# Mutating a minibinder against a Helicobacter glycosyltransferase

A tyrosine on one of the target's β-strands is the landmark of this site, with the starting binder laying both a strand and a helix against it. The target is a glycosyltransferase family 2 protein from Helicobacter sp., possibly just one domain of it, and the binder is an 89-residue miniprotein.

Target sequence: MAKQKVIATKATKNPPPPPHRKSPQKVAVAILIYNISTKYLKECVDSVLNQTNQNFEILLVDNGSTDLACKEMAKDYVCSDSRITLLHKRINEGATTGRELVISYFKGEIQAKHTKKENELSIFEITTENIYNIDFIHKNTEEKSLAKPDADYITFLDSDDV

Starting binder: MSAPIVFLKMPKSEEEAINKSIDAVEQLLDVEIDTNKMTIEINKNGNIIITIQKVVDKKTGETYKGQITVYKQKKGKPLIVDFQIIEKQ

Co-folded model of the target and the binder:
Amino acid sequence: MAKQKVIATKATKNPPPPPHRKSPQKVAVAILIYNISTKYLKECVDSVLNQTNQNFEILLVDNGSTDLACKEMAKDYVCSDSRITLLHKRINEGATTGRELVISYFKGEIQAKHTKKENELSIFEITTENIYNIDFIHKNTEEKSLAKPDADYITFLDSDDV
Amino acid sequence: MSAPIVFLKMPKSEEEAINKSIDAVEQLLDVEIDTNKMTIEINKNGNIIITIQKVVDKKTGETYKGQITVYKQKKGKPLIVDFQIIEKQ
């Protein structure tokens, strides 16, 4: 939200011309998950997967969910697409903390190392201070460390807004 | 629908912030913004308000009016951008 009464103190100049065709910038989409319906999770993730810009990363943050169907679908998405990362928190600490975690992740402030492999998914455990109560991270990768995130900007998809 | 956008690299100018905000909205929402049909205002809080008369959904061809808010940057914090649909055409 954040729509407020706008008091225009002056008209701005003519808008700058749009940039000519540039390579798509890499975008990051974050989805906070807490016991949401599988239908809604699918709508959110598929909306990103079906974009014409395919240069993206998806970070799914499981904010301590207990619903097995929800957790299983998130895991299935990670397994199916190497651009998707699933970060498991131990407990639900609310959306604000979850968004702070996402920002820290994409700034490269969270580091992790591979600890084991489970059915095609690599499991990573963080090596930095665990202020966000991260349990572990799933990713479909052969790498022994999480790649440094490489995105110019992050958007947060609201779990009830697709 | 609202989806706040957080920029990890700081724009160097107001013009760059506007251009990057338009680009980010187009790529994240899979839309085309008609920059010939928009207005730009700066409100008393220092937020940039971009009102767009024509936004086209690239997948459906549907059009609507939209608004991009570029929030005044707080020192040491990422730039926050918000997009809202304000009228379907």

The structures and outcomes here are all computational predictions, and no binding has been measured.

That tyrosine is target Y153. At the start, the binder's first strand pairs with the target stretch from D152 to F156 through backbone hydrogen bonds. Binder I5 and F7 meet Y153 from that strand, while A24 and L28 meet it from the first helix. Each round makes one binder mutation in the running best and compares the result with it.

## Round 1: L8F

L8F scores below the starting design, which remains the running best. Binder L8, in the loop just after the first strand, rests against target F106, D152 and I154 and forms a backbone hydrogen bond with D152. With phenylalanine there, the binder has no reliably predicted placement. Both side chains are hydrophobic, so the likely problem is fitting a broad, rigid ring into a space that suits leucine.

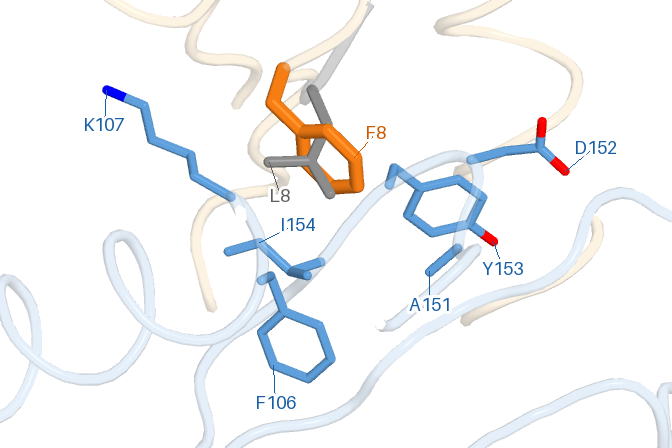
L8F beside target F106, D152 and I154, with the old side chain in gray, the new one in orange and target residues in blue. In every panel, a dashed line is a polar contact in that particular model; the text goes by what most predictions agree on, which may be fewer bonds.

## Round 2: E15Y

E15Y scores about level with the starting design and is not kept. In the binder's first helix, E15 touches target P16, whereas tyrosine lies against P18 and P19. The binder moves, bringing its I22, D23 and E26 into contact with target H20, while its P4 leaves target F156. Aromatic rings often stack well on proline, but this exchange of contacts brings no net benefit.

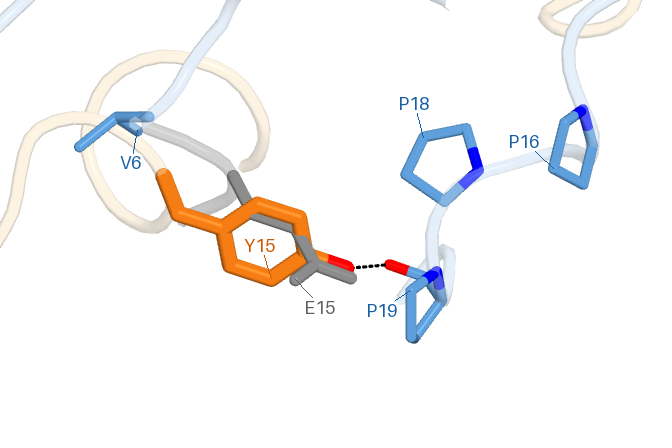
E15Y with target P16, P18 and P19.

## Round 3: I40V

With I40V, the design is expected to be a much stronger binder, and it becomes the running best. I40, on the binder's third strand, sits against target P15. Valine, one carbon smaller, only grazes T12 and P15. As the binder resettles, its N19 meets target P18 and its K20 backbone hydrogen-bonds to target Q25, though its P4 loses contact with F156.

Valine's own contacts hardly explain so large a gain. Trimming the side chain may let the rest of the binder seat better.

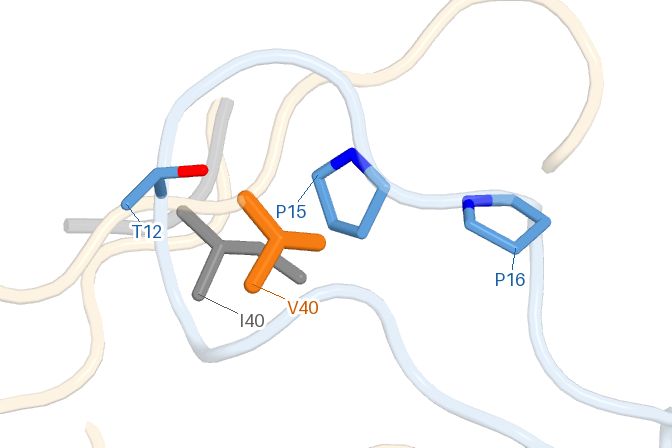
I40V with target T12, P15 and P16.

## Round 4: E16D

E16D scores far below the running best and is dropped. Neither glutamate nor aspartate holds a consistent target contact from this spot in the first helix. The binder nevertheless shifts, losing the contacts its N19 and K20 have just made, while its L28 picks up target V27. Aspartate keeps the charge but is a poorer helix former, so the damage may begin within the binder.

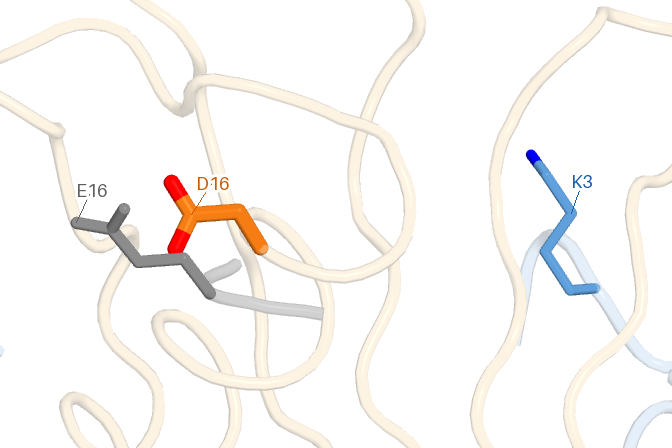
E16D with target K3.

## Round 5: N36K

N36K makes no real difference to the score and is set aside. This binder loop position has no lasting contact with the target as either asparagine or lysine. The added positive charge apparently finds no partner.

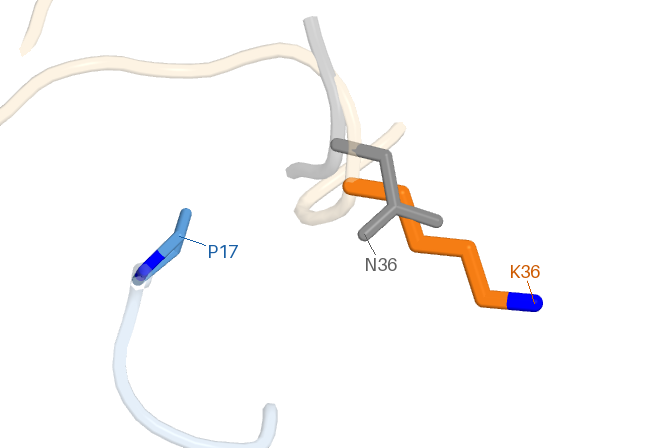
N36K with target P17.

## Round 6: N19P

The N19P variant is expected to be a weaker binder than the running best, so asparagine stays. Binder N19 lies against target P18, and proline gives up that contact. In the shifted complex, binder V6 gains contact with target I154 and binder K9 with target D152, without making up the loss. Proline lacks the backbone NH needed for helical hydrogen bonding, so distortion of the first helix is a plausible cause.

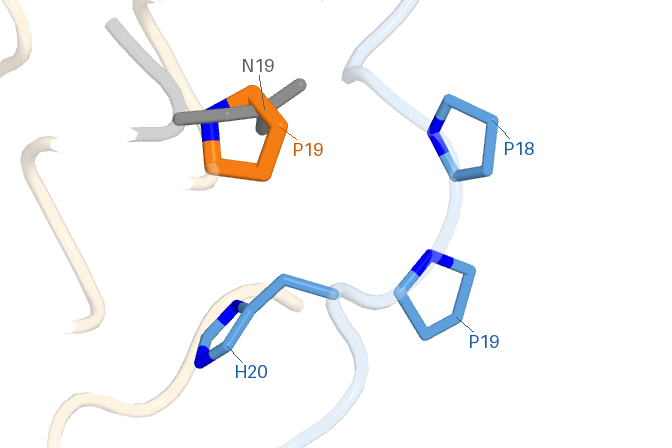
N19P with target P18, P19 and H20.

## Round 7: P4Y

P4Y scores above the running best and is carried forward alongside I40V. On the binder's first strand, P4 makes a backbone hydrogen bond to target T155. Tyrosine retains it and adds contact with target F156. The binder also shifts and its N19 leaves target P18, so that contact appears dispensable.

The gain could come from tyrosine meeting another aromatic ring, or from replacing proline with a residue better suited to a strand. This round alone cannot separate the two.

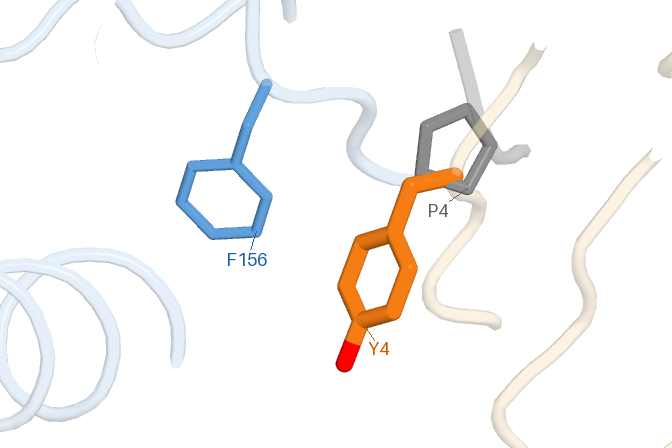
P4Y with target F156.

## Round 8: T35V

The score is essentially unchanged by T35V, and threonine is retained. T35, in a binder loop, has no persistent target contact. Valine swaps its hydroxyl for a methyl and brushes target H20 as the binder adjusts, a touch that seems too light to matter.

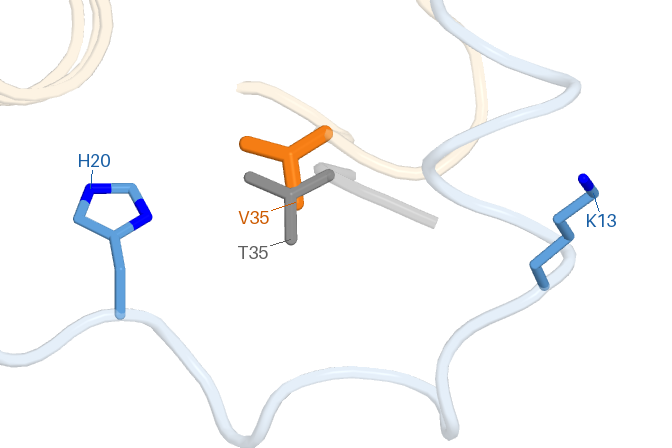
T35V with target K13 and H20.

## Round 9: Y4L

Y4L is expected to bind about as well as the running best, which keeps its tyrosine. With some movement of the binder, leucine preserves the backbone hydrogen bond to target T155 but loses the contact with F156.

This helps interpret round 7. If leucine does as well without that contact, the aromatic pairing is unlikely to be the main benefit. Removing proline from the strand fits both results better.

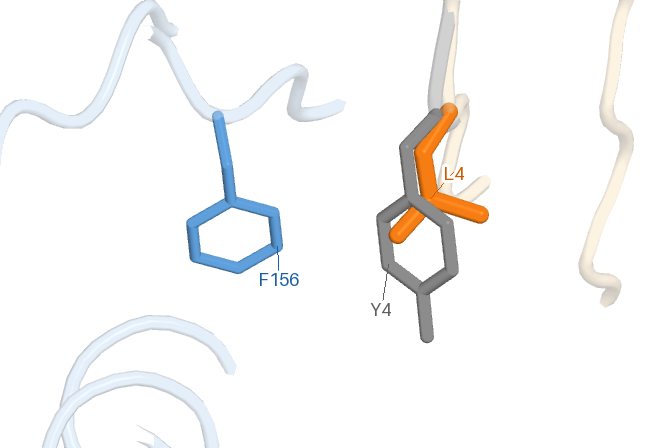
Y4L with target F156.

## Round 10: Q27D

Q27D scores on a par with the running best and is not adopted. From the first helix, binder Q27 hydrogen-bonds to target Y153 and the backbone of target Q25, and lies against Q25 and N53. The shorter aspartate only skims these residues, while a shift brings binder L8 against Y153. Either glutamine's hydrogen bonds contribute little, or the new packing offsets their loss.

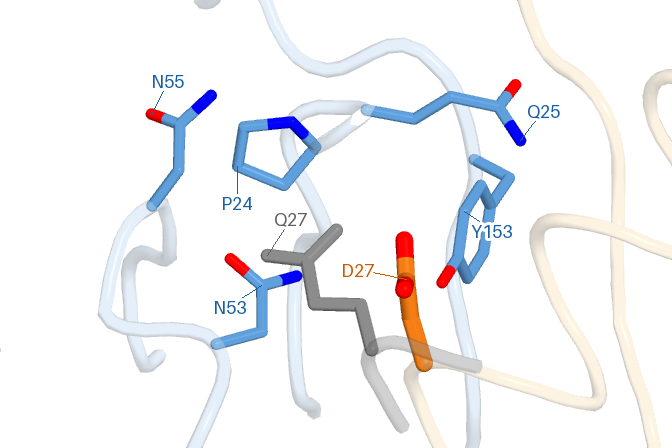
Q27D with target Q25, N53 and Y153.

## Round 11: K20I

A weaker binder is expected from K20I, and the mutation is discarded. At this stage binder K20, in the first helix, makes only glancing contact with target Q25. Isoleucine does the same, though the binder moves. The contacts leave the decline unexplained, but a hydrophobic, β-branched side chain may be ill suited to this helical position beside a polar target residue.

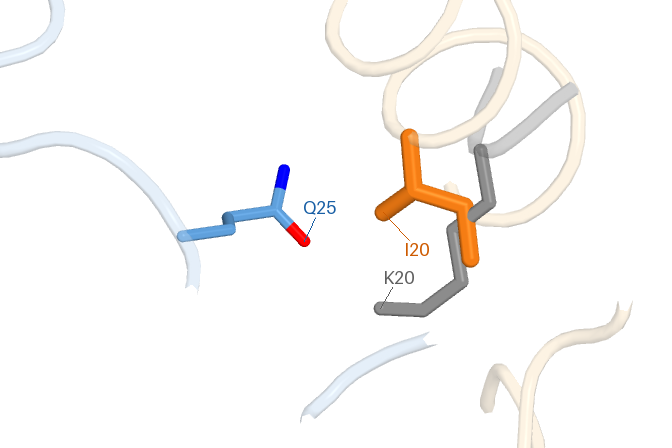
K20I with target Q25.

## Round 12: L8D

L8D scores far below the running best and goes no further. Binder L8 here nestles among target F106, A151, D152 and I154, with its backbone bonded to D152. With aspartate, the prediction cannot settle on a placement for the binder.

A carboxylate would be costly to bury against F106 and I154, and could also be repelled by D152. Together with L8F, this suggests that the position needs both hydrophobic character and the right shape.

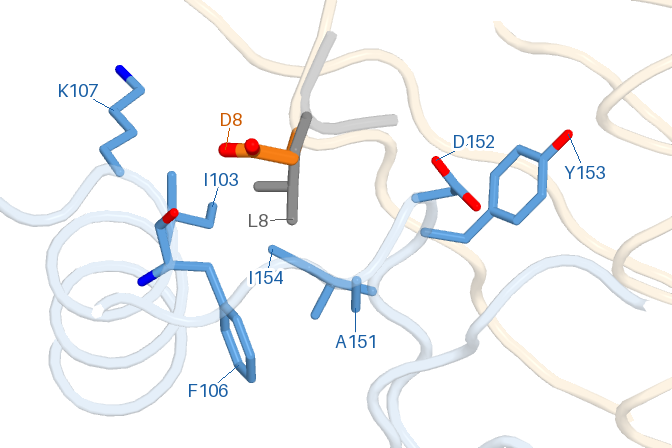
L8D with target F106, A151, D152 and I154.

## Round 13: L28F

L28F leaves the design scoring below the running best, so leucine stays. Binder L28, on the first helix, leans on target Y153 and T155. Phenylalanine keeps T155 but trades Y153 for target V29 and Q51. As the binder repositions, its V6 gains target I154 and its L8 loses target A151. The larger ring probably cannot occupy leucine's place next to Y153 and disturbs the fit nearby.

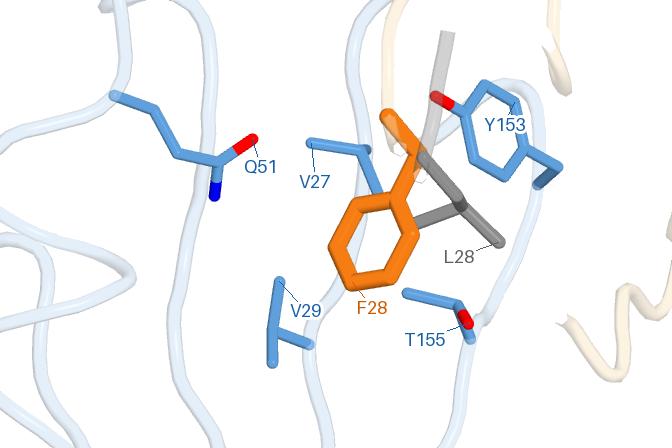
L28F with target V29, Q51, Y153 and T155.

## Round 14: K20N

For K20N, expected binding is about the same, and the running best stands. Binder K20 lightly touches target Q25, and asparagine is similarly marginal against target K22 and Q25. The positive charge therefore seems unnecessary. Since asparagine is tolerated and isoleucine scores lower, polarity may be what this position needs.

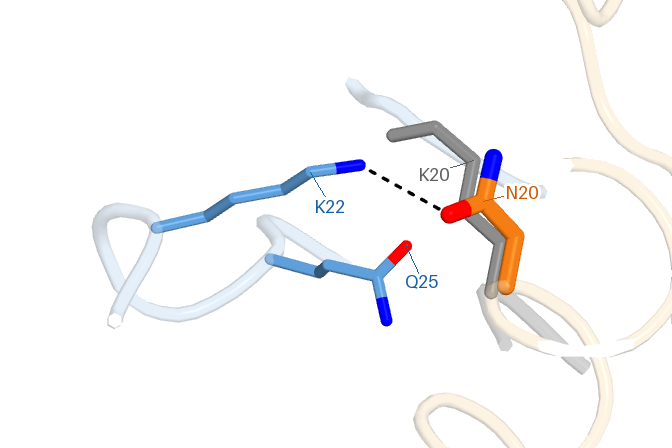
K20N with target K22 and Q25.

## Round 15: F7W

F7W is expected to make a stronger binder, and it joins I40V and P4Y in the running best. On the first strand, binder F7 contacts target Y153. Tryptophan keeps that contact and extends to target Q25 and D152. With the accompanying shift, binder L8 also reaches Y153, and binder K9 hydrogen-bonds to the backbones of target D150 and D152.

The larger indole ring seems to have room here. It covers more of the target and may help extend the backbone pairing into the following loop.

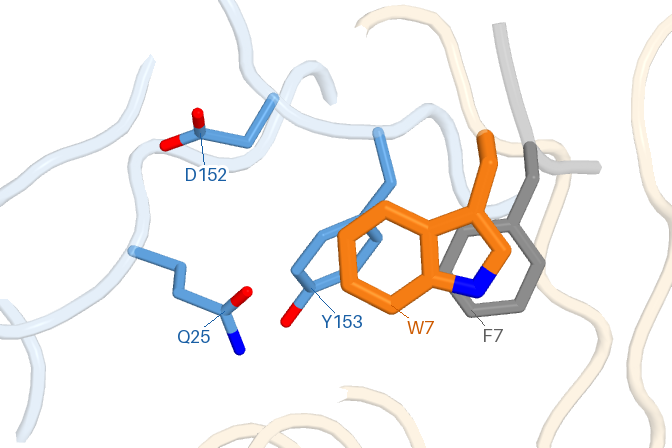
F7W with target Q25, D152 and Y153.

## Round 16: E32A

E32A scores neither clearly above nor below the running best and is left out. Position 32, on the binder's second strand, makes no regular target contact with either side chain. The binder's placement changes, but the glutamate appears to add little to the interface.

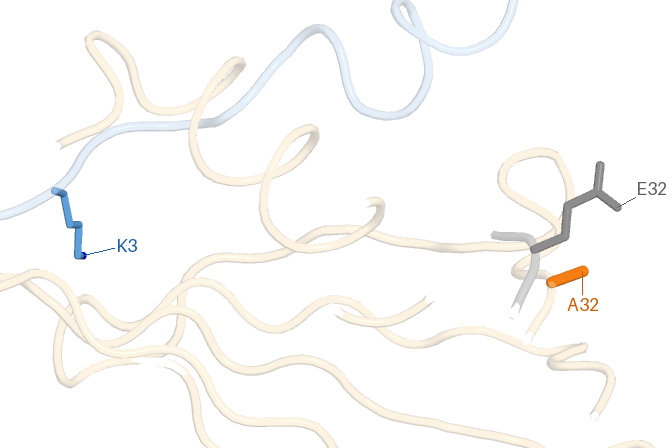
E32A with target K3.

## The final design

The best design overall carries P4Y, F7W and I40V. It scores far above the starting design, and its interface is predicted with confidence.

Final binder: MSAYIVWLKMPKSEEEAINKSIDAVEQLLDVEIDTNKMTVEINKNGNIIITIQKVVDKKTGETYKGQITVYKQKKGKPLIVDFQIIEKQ

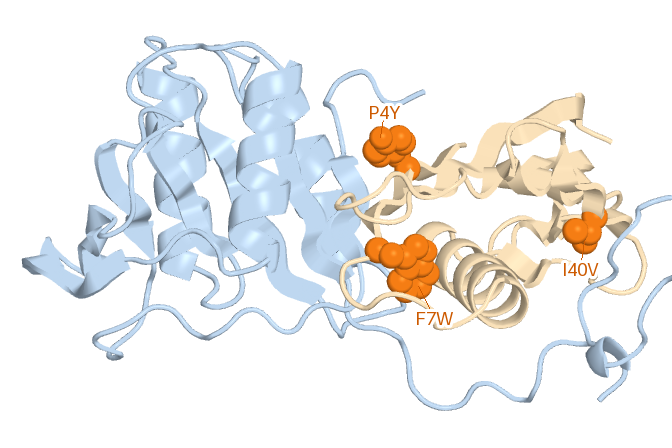
The final complex, with the target in pale blue, the binder in pale orange and the side chains of P4Y, F7W and I40V as orange spheres.

## What this target wants from a binder

The predictions favor a binder that pairs backbone to backbone with the target strand and surrounds Y153 with nonpolar side chains. Binder positions 4 to 9 carry most of this interface. Position 4 hydrogen-bonds to target T155 and does better as tyrosine or leucine than as proline. Tryptophan is preferred to phenylalanine at 7, spanning target Q25, D152 and Y153. Position 8 favors leucine against target F106 and I154. Binder I5 meets Y153, V6 meets target I103 and K9 forms a salt bridge with target D152, although these positions were never varied.

On the binder's first helix, A24 and L28 complete the packing around Y153, with leucine favored at 28. Glutamate is preferred to aspartate at 16, and position 20 accepts polar lysine or asparagine. On the third strand, the smaller valine is strongly favored over isoleucine at 40, probably for an indirect reason. The substitutions tried at binder positions 15, 27, 32, 35 and 36 make little difference.

The predictions argue most strongly against aspartate at binder positions 8 and 16. They also disfavor phenylalanine at 8 or 28, proline at 19 and isoleucine at 20.